User: The target is a bacterial DUF1585 domain-containing protein, with this sequence: MRKLKPTPRAAAQFSLTHIVLDGGAQTTAEAVDLLVNQLLRVSLSPQAREALISTLDEELGTAQLAQAESYMEHGLRVVAHLIMSSPQFQLA
The starting design is a 67-residue minibinder: SKEIKRLIEQLKIIAYIFSDPAGGYDDELAEEAKEILDKAENGEISEDELRDKFREFKRKVHRKLSQ
Where do they meet?

Advisor: The binder's first helix lies against target Phe14, Ile19, Gln38, Arg77, His81 and Met84, and its third helix meets the stretch from His81 to Ala92. Every structure and binding effect here is computed, not measured.

User: Binder Gly23, in a loop, makes a backbone hydrogen bond to target His81. Is Gly23→Phe predicted to be neutral for binding?

Advisor: Yes, about neutral. The ring rests on target His74, Arg77, Val78 and His81, but the hydrogen bond goes, so gain and loss may cancel. The starting design stays.

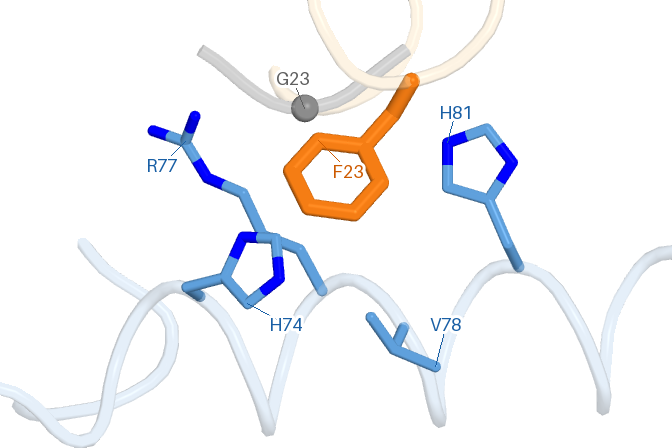
Gly23→Phe near target His74, Arg77, Val78 and His81, with the old residue gray, the new one orange and the target's residues blue. Each close-up shows one of several predicted models, with close polar atoms joined by dashes; the description keeps to bonds found in a majority of the models.

User: Ile17 sits against target His81 and Met84, Arg59 grazes Gln90, and Ser66 has no steady partner. Up, down or flat: predicted binding after Ile17→Val, Arg59→Met and Ser66→Gln?

Advisor: Flat. Each new residue touches much what the old one did, which may be why. None is kept.

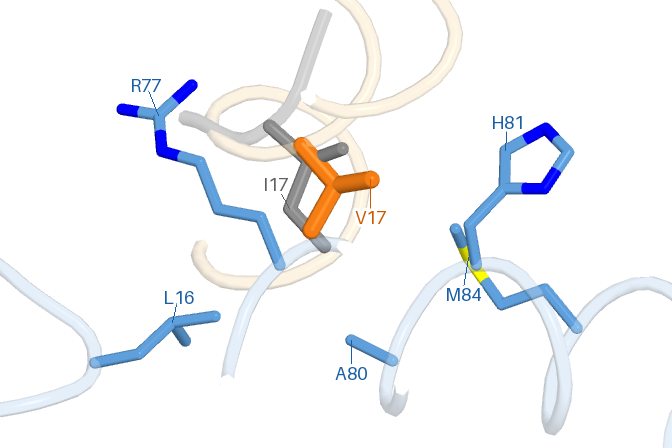
Ile17→Val beside target Arg77, His81 and Met84.

User: How is modelled binding affected by Ile17→Val alone, at that same His81 and Met84 contact?

Advisor: It isn't, really. Valine reaches both, and binder Ile14 and Phe18 now meet target Met84, perhaps making up for the missing carbon. Ile17 stays.

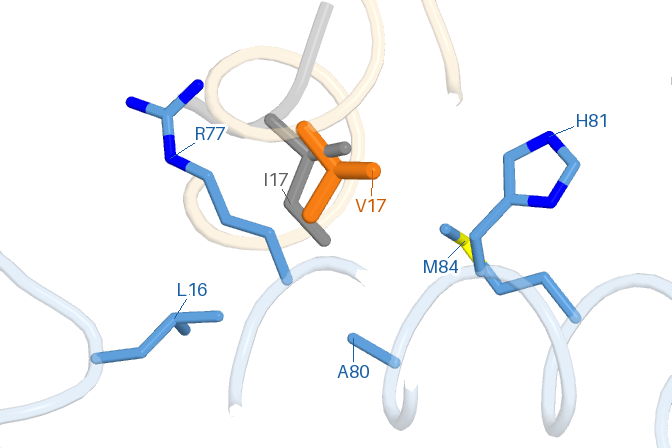
Ile17→Val with target Leu16, Ala80, His81 and Met84.

User: Gln10, in the first helix, hydrogen-bonds to the backbone of target Gln38. Is the Gln10→Ala variant expected to bind worse?

Advisor: No, better. Alanine only brushes Gln38 and Leu39, while binder Ile13 trades target Phe14 for Leu16. A small, helix-friendly residue may let the helix settle more comfortably. This becomes the best design so far.

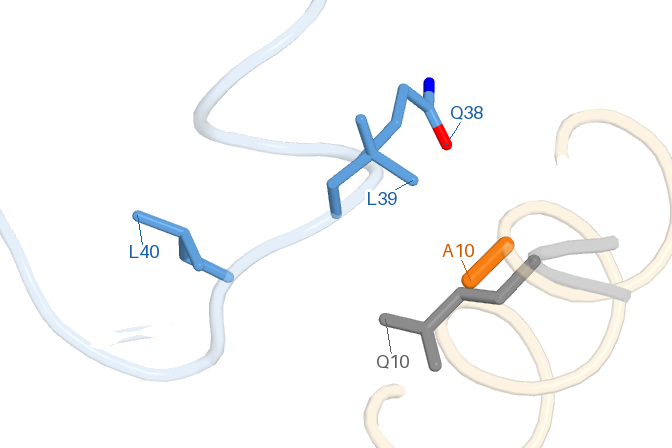
Gln10→Ala beside target Gln38, Leu39 and Leu40.

User: Arg6 skims target Gln38 and its neighbours, and Arg51 is near the like-charged Arg41. Lys58, in the third helix, lies on target Phe89 and hydrogen-bonds to it and Gln90. Tell me what Arg6→Val, Arg51→Ile and Lys58→Glu do to predicted affinity.

Advisor: They lower it, and no reliable binding arrangement emerges. Glutamate may suit the backbone oxygen of Phe89 poorly, but the three effects can't be separated. All are dropped.

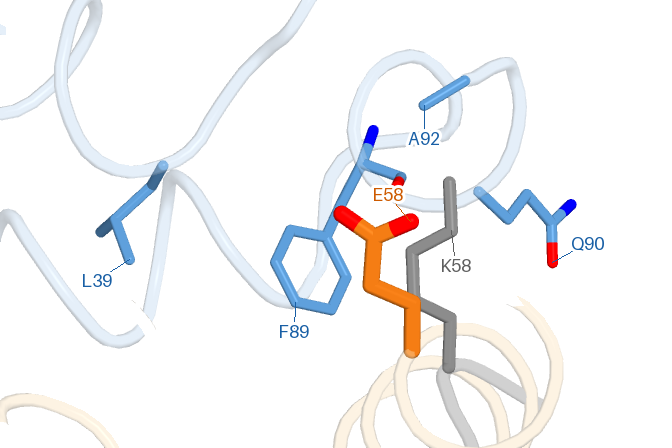
Lys58→Glu near target Phe89, Gln90 and Ala92.

User: Is Arg6→Asn, at that light contact around target Gln38 and Arg41, a neutral change in the predictions?

Advisor: Yes, neutral. Asparagine just grazes Gln38, and the arginine probably contributes little in this design. Arg6 remains.

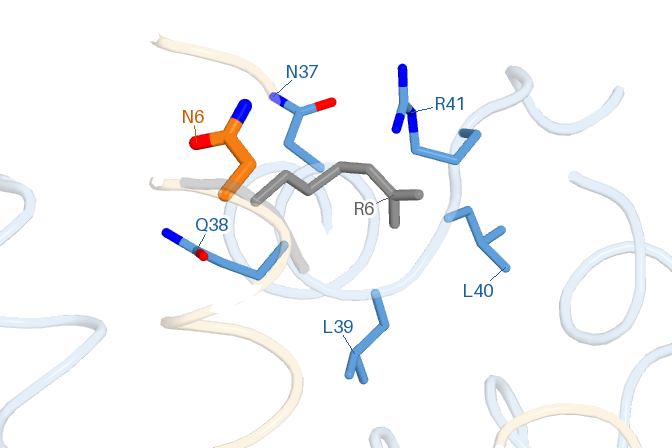
Arg6→Asn near target Asn37, Gln38 and Arg41.

User: Glu9 brushes target Gln38, Lys12 rests on Phe14, and Leu65, near the third helix's end, rests on Met84. Does computed binding go up, down or stay flat after Glu9→Arg, Lys12→Ile and Leu65→Phe?

Advisor: Down, a long way. The binder's placement becomes uncertain, so contacts can't explain it. Phenylalanine might be too bulky beside Met84, though either other change could be responsible. None is kept.

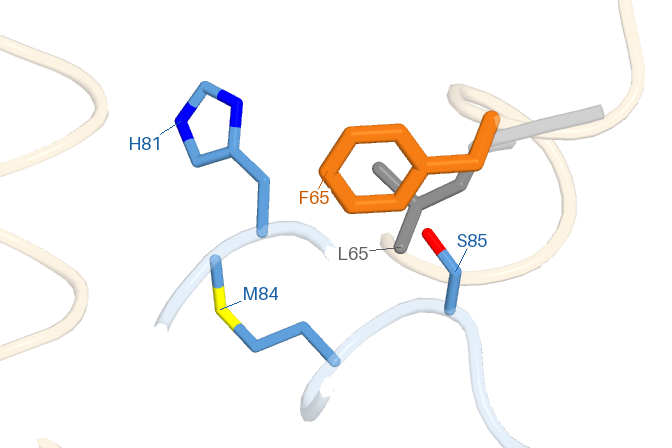
Leu65→Phe near target His81, Met84 and Ser85.

User: How is predicted binding affected by Glu9→Met and Leu65→Val, at those same Gln38 and Met84 contacts?

Advisor: Positively. Met9 lies against target Phe14 and Gln38, Val65 fits against Met84 and Ser85, and binder His62 gains hydrogen bonds to the backbone of Ser85 and Ser86. Methionine may offer better nonpolar cover, and the shorter valine may let the third helix approach. Both enter the best design so far.

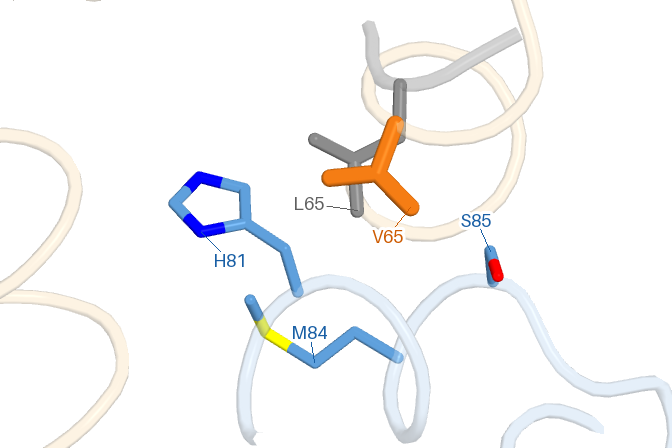
Leu65→Val beside target His81, Met84 and Ser85.

User: His62 also bonds to target Gln90, Val65 holds Met84 and Ser85, and Ser66 grazes Ser85. Is the variant with His62→Gly, Val65→Gly and Ser66→Ala expected to bind worse?

Advisor: Yes, worse. Of those contacts, only a faint one between Gly62 and Gln90 survives. Glycines remove the side chains that grip here and probably loosen the helix too. These are discarded.

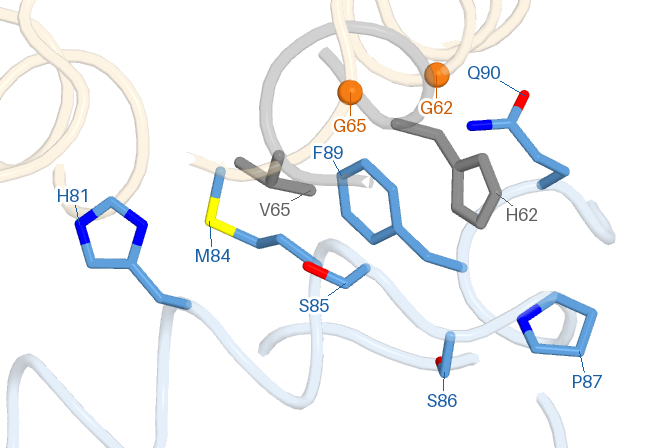
His62→Gly and Val65→Gly facing target Met84, Ser85, Ser86 and Gln90.

User: Ile17 still contacts target His81 and Met84, and Arg55 just reaches Ala92. Tell me what Ile17→Lys and Arg55→Phe do to modelled affinity.

Advisor: They lower it. Lys17 keeps both partners and Phe55 settles on Ala92, so lost contacts aren't the explanation. A positive charge beside Met84 and near target Arg77 may be costly, though it isn't tested alone. Neither stays.

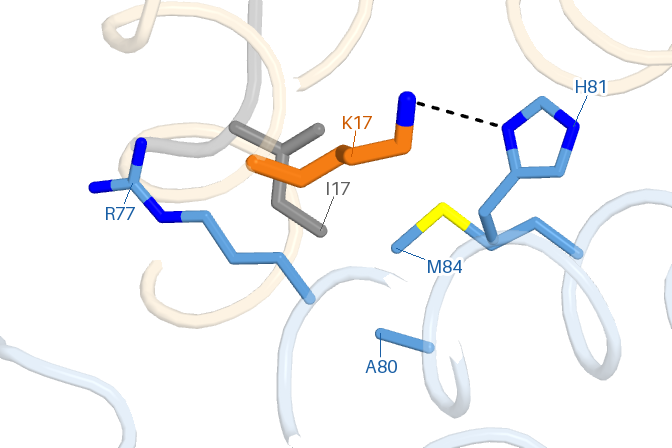
Ile17→Lys among target Arg77, Ala80, His81 and Met84.

User: With Ile17 on His81 and Met84 in the best design so far, is Ile17→Val predicted to be neutral?

Advisor: No, it's detrimental. Valine holds Met84 but loses His81, and binder Lys58 loses its hydrogen bond to target Phe89. In this setting the shorter side chain seems to leave a gap, so isoleucine stays.

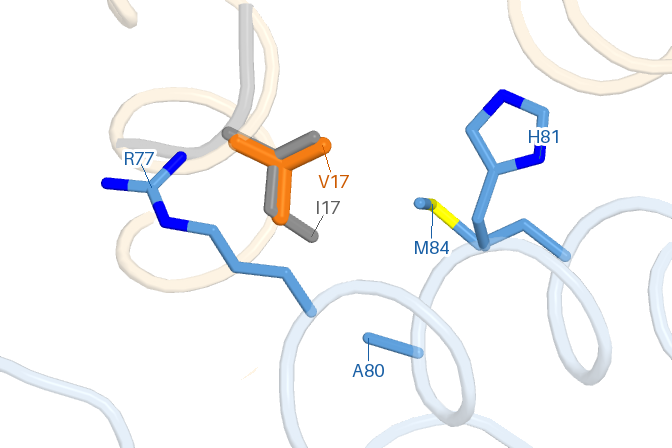
Ile17→Val facing target Ala80, His81 and Met84.

User: Phe18 and Gly23 have no steady partners now, while His62 bonds to target Ser85, Ser86 and Gln90. Up, down or flat: expected binding after Phe18→Met, Gly23→Phe and His62→Tyr?

Advisor: Up. Met18 brushes target Met84, Phe23 covers His74, Arg77, Val78 and His81, and Tyr62 lies across Ser85, Ser86, Pro87 and Gln90. Broader packing may outweigh the lost hydrogen bonds, and this time Gly23 has none to give up. The three join the best design so far and share the credit.

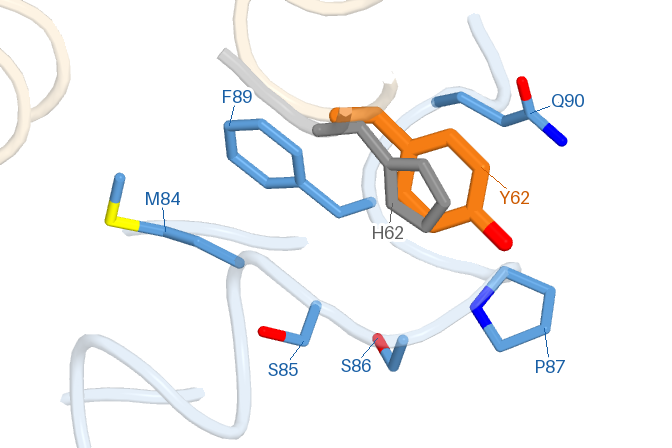
His62→Tyr beside target Ser85, Ser86, Pro87 and Gln90.

User: Ile13, in the first helix, nestles among target Phe14, Leu16, Ile19, Gln38 and Leu39. How is computed binding affected by Ile13→Leu?

Advisor: Negatively, and strongly. Leucine loses Phe14 and Ile19, while binder Met9 slips off Ile19 and Ile14 off Met84. The two side chains are the same size, so this pocket seems to need isoleucine's branch close to the backbone. Ile13 stays.

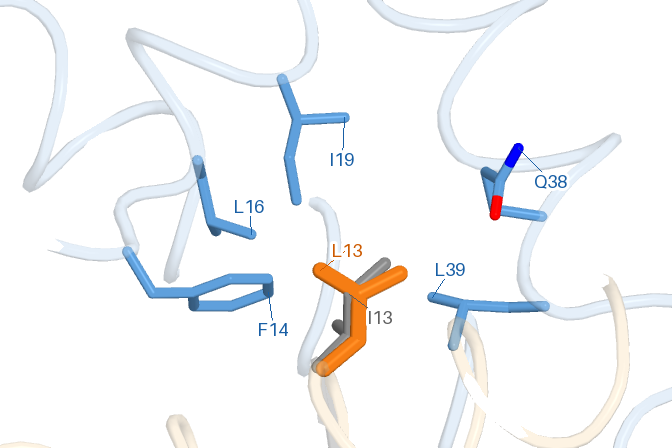
Ile13→Leu among target Phe14, Leu16, Ile19, Gln38 and Leu39.

User: Tyr16 leans on target Phe14 and Leu16 and hydrogen-bonds to Glu73 and Arg77. Lys58 contacts Phe89 and the backbone of Leu91, and Tyr62 covers the stretch around Ser86. Is the variant with Tyr16→Ala, Lys58→Thr and Tyr62→Asn predicted to bind worse?

Advisor: No, far better. Ala16 keeps only Phe14, Thr58 sits against Phe89 and Ala92, and Asn62 hydrogen-bonds to Gln90 and the backbone of Met84 and Ser86. Smaller side chains may let both helices seat closely, with asparagine's amide suiting the exposed backbone. No change is isolated, and all three enter the best design so far.

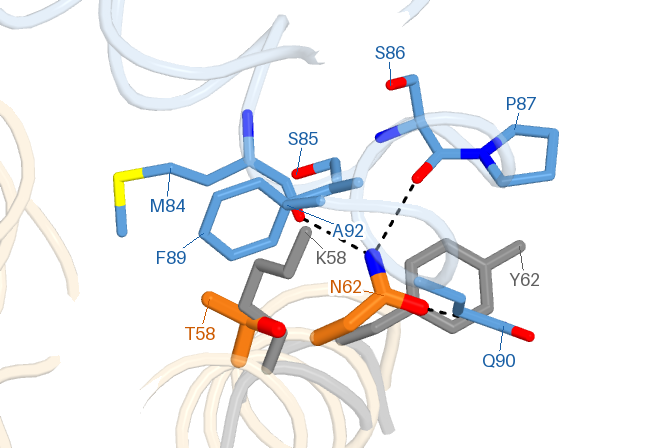
Tyr62→Asn and Lys58→Thr near target Met84, Ser86, Phe89, Gln90 and Ala92.

User: Ile17 now touches target Arg77, Ala80, His81 and Met84. Tell me what Ile17→Val does to predicted affinity here.

Advisor: It raises it. Valine keeps all but Ala80, while binder Ile14 reaches target Leu39, Met18 meets Met84, and Tyr25 hydrogen-bonds to His81. This change has now been neutral, harmful and helpful, so the preferred size apparently depends on the surrounding residues. Val17 joins the best design so far.

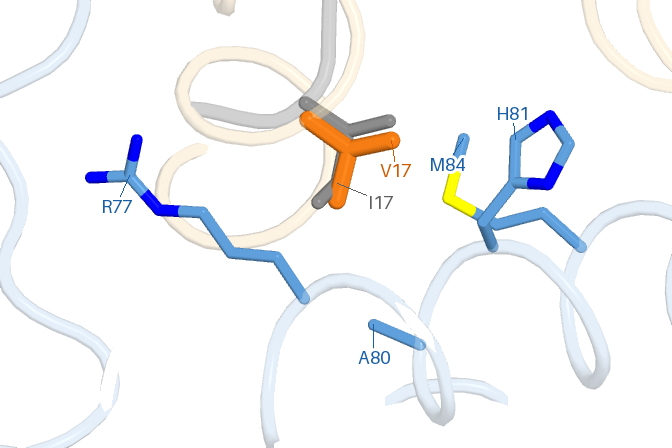
Ile17→Val amid target Arg77, Ala80, His81 and Met84.

User: Arg6 now hydrogen-bonds to the backbone of target Gln38, Ala15 touches Phe14, and Val65 contacts His81, Met84 and Ser85. Are Arg6→Asn, Ala15→Glu and Val65→Leu neutral for modelled binding?

Advisor: No, they're very detrimental. Asn6 loses the hydrogen bond, and Leu65 keeps the same partners. Glu15 leaves target Phe14, as do binder Ala16 and Lys34. Disturbed packing around that ring may matter, as may a bond Arg6 lacked when last changed. The set is rejected.

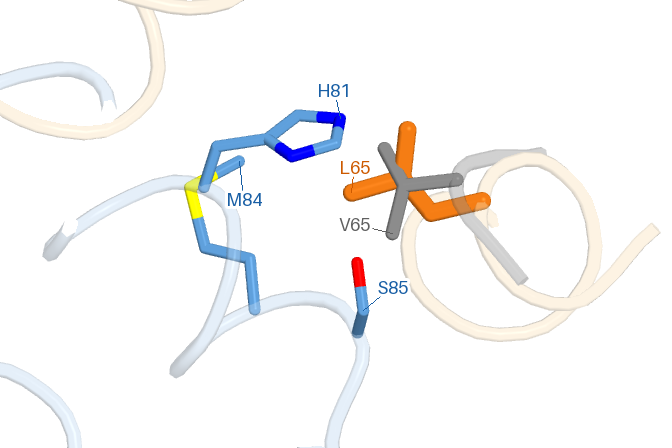
Val65→Leu beside target His81, Met84 and Ser85.

User: Ala16 touches target Phe14, and Arg55 sits near the like-charged Arg41. Up, down or flat: predicted binding after Ala16→Tyr and Arg55→Ile?

Advisor: Down, sharply. Tyrosine regains its hydrogen bonds to target Glu73 and Arg77, and Ile55 meets Ala92, but binder Ile14 loses Leu39 and Ala15 loses Phe14. The large ring may shift the first helix, although Ile55 could also be responsible. Neither is kept.

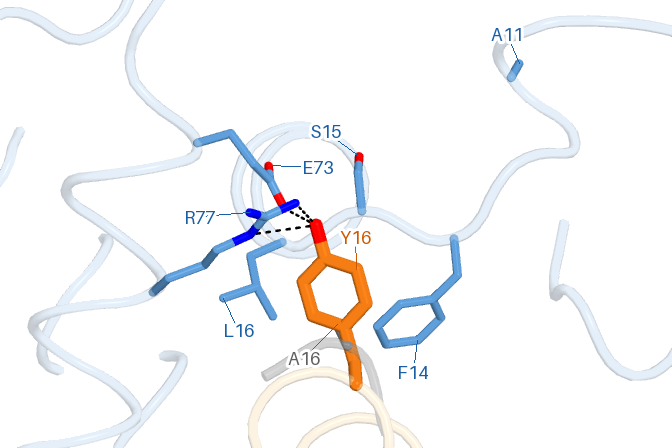
Ala16→Tyr near target Phe14, Leu16, Glu73 and Arg77.

User: Which design is best overall, and what does this target want?

Advisor: The best is the one that keeps Val17, confidently modelled and predicted to bind far better than the start: SKEIKRLIMALKIIAAVMSDPAFGYDDELAEEAKEILDKAENGEISEDELRDKFREFTRKVNRKVSQ

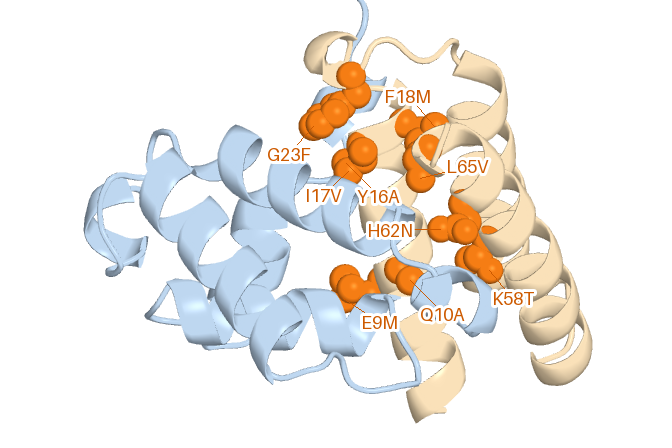
The final complex, with the target pale blue, the binder pale orange and side chains that differ from the start as orange spheres.

The predictions favor a closely fitted, largely nonpolar first helix. Binder Ile13 fills the pocket by target Leu16, Ile19 and Leu39, supported by Met9 and Ile14. Position 10 does better with alanine than glutamine, and the best design also has alanines at 15 and 16 against target Phe14. Position 17 suits a branched nonpolar residue against His81 and Met84, sized to its surroundings. In the loop, binder Asp20 pairs with target Arg77, and Phe23 covers Val78 and His81.

On the third helix, the favored combination is compact: Thr58 against target Phe89, Asn62 bonding to the backbone around Ser86, and Val65 against Met84 and Ser85.

The clearest thing to avoid is leucine at 13. Glycines at 62 and 65, lysine at 17, glutamate at 15 or 58, and a return to tyrosine at 16 also accompany weaker predicted binding, though only alongside other changes.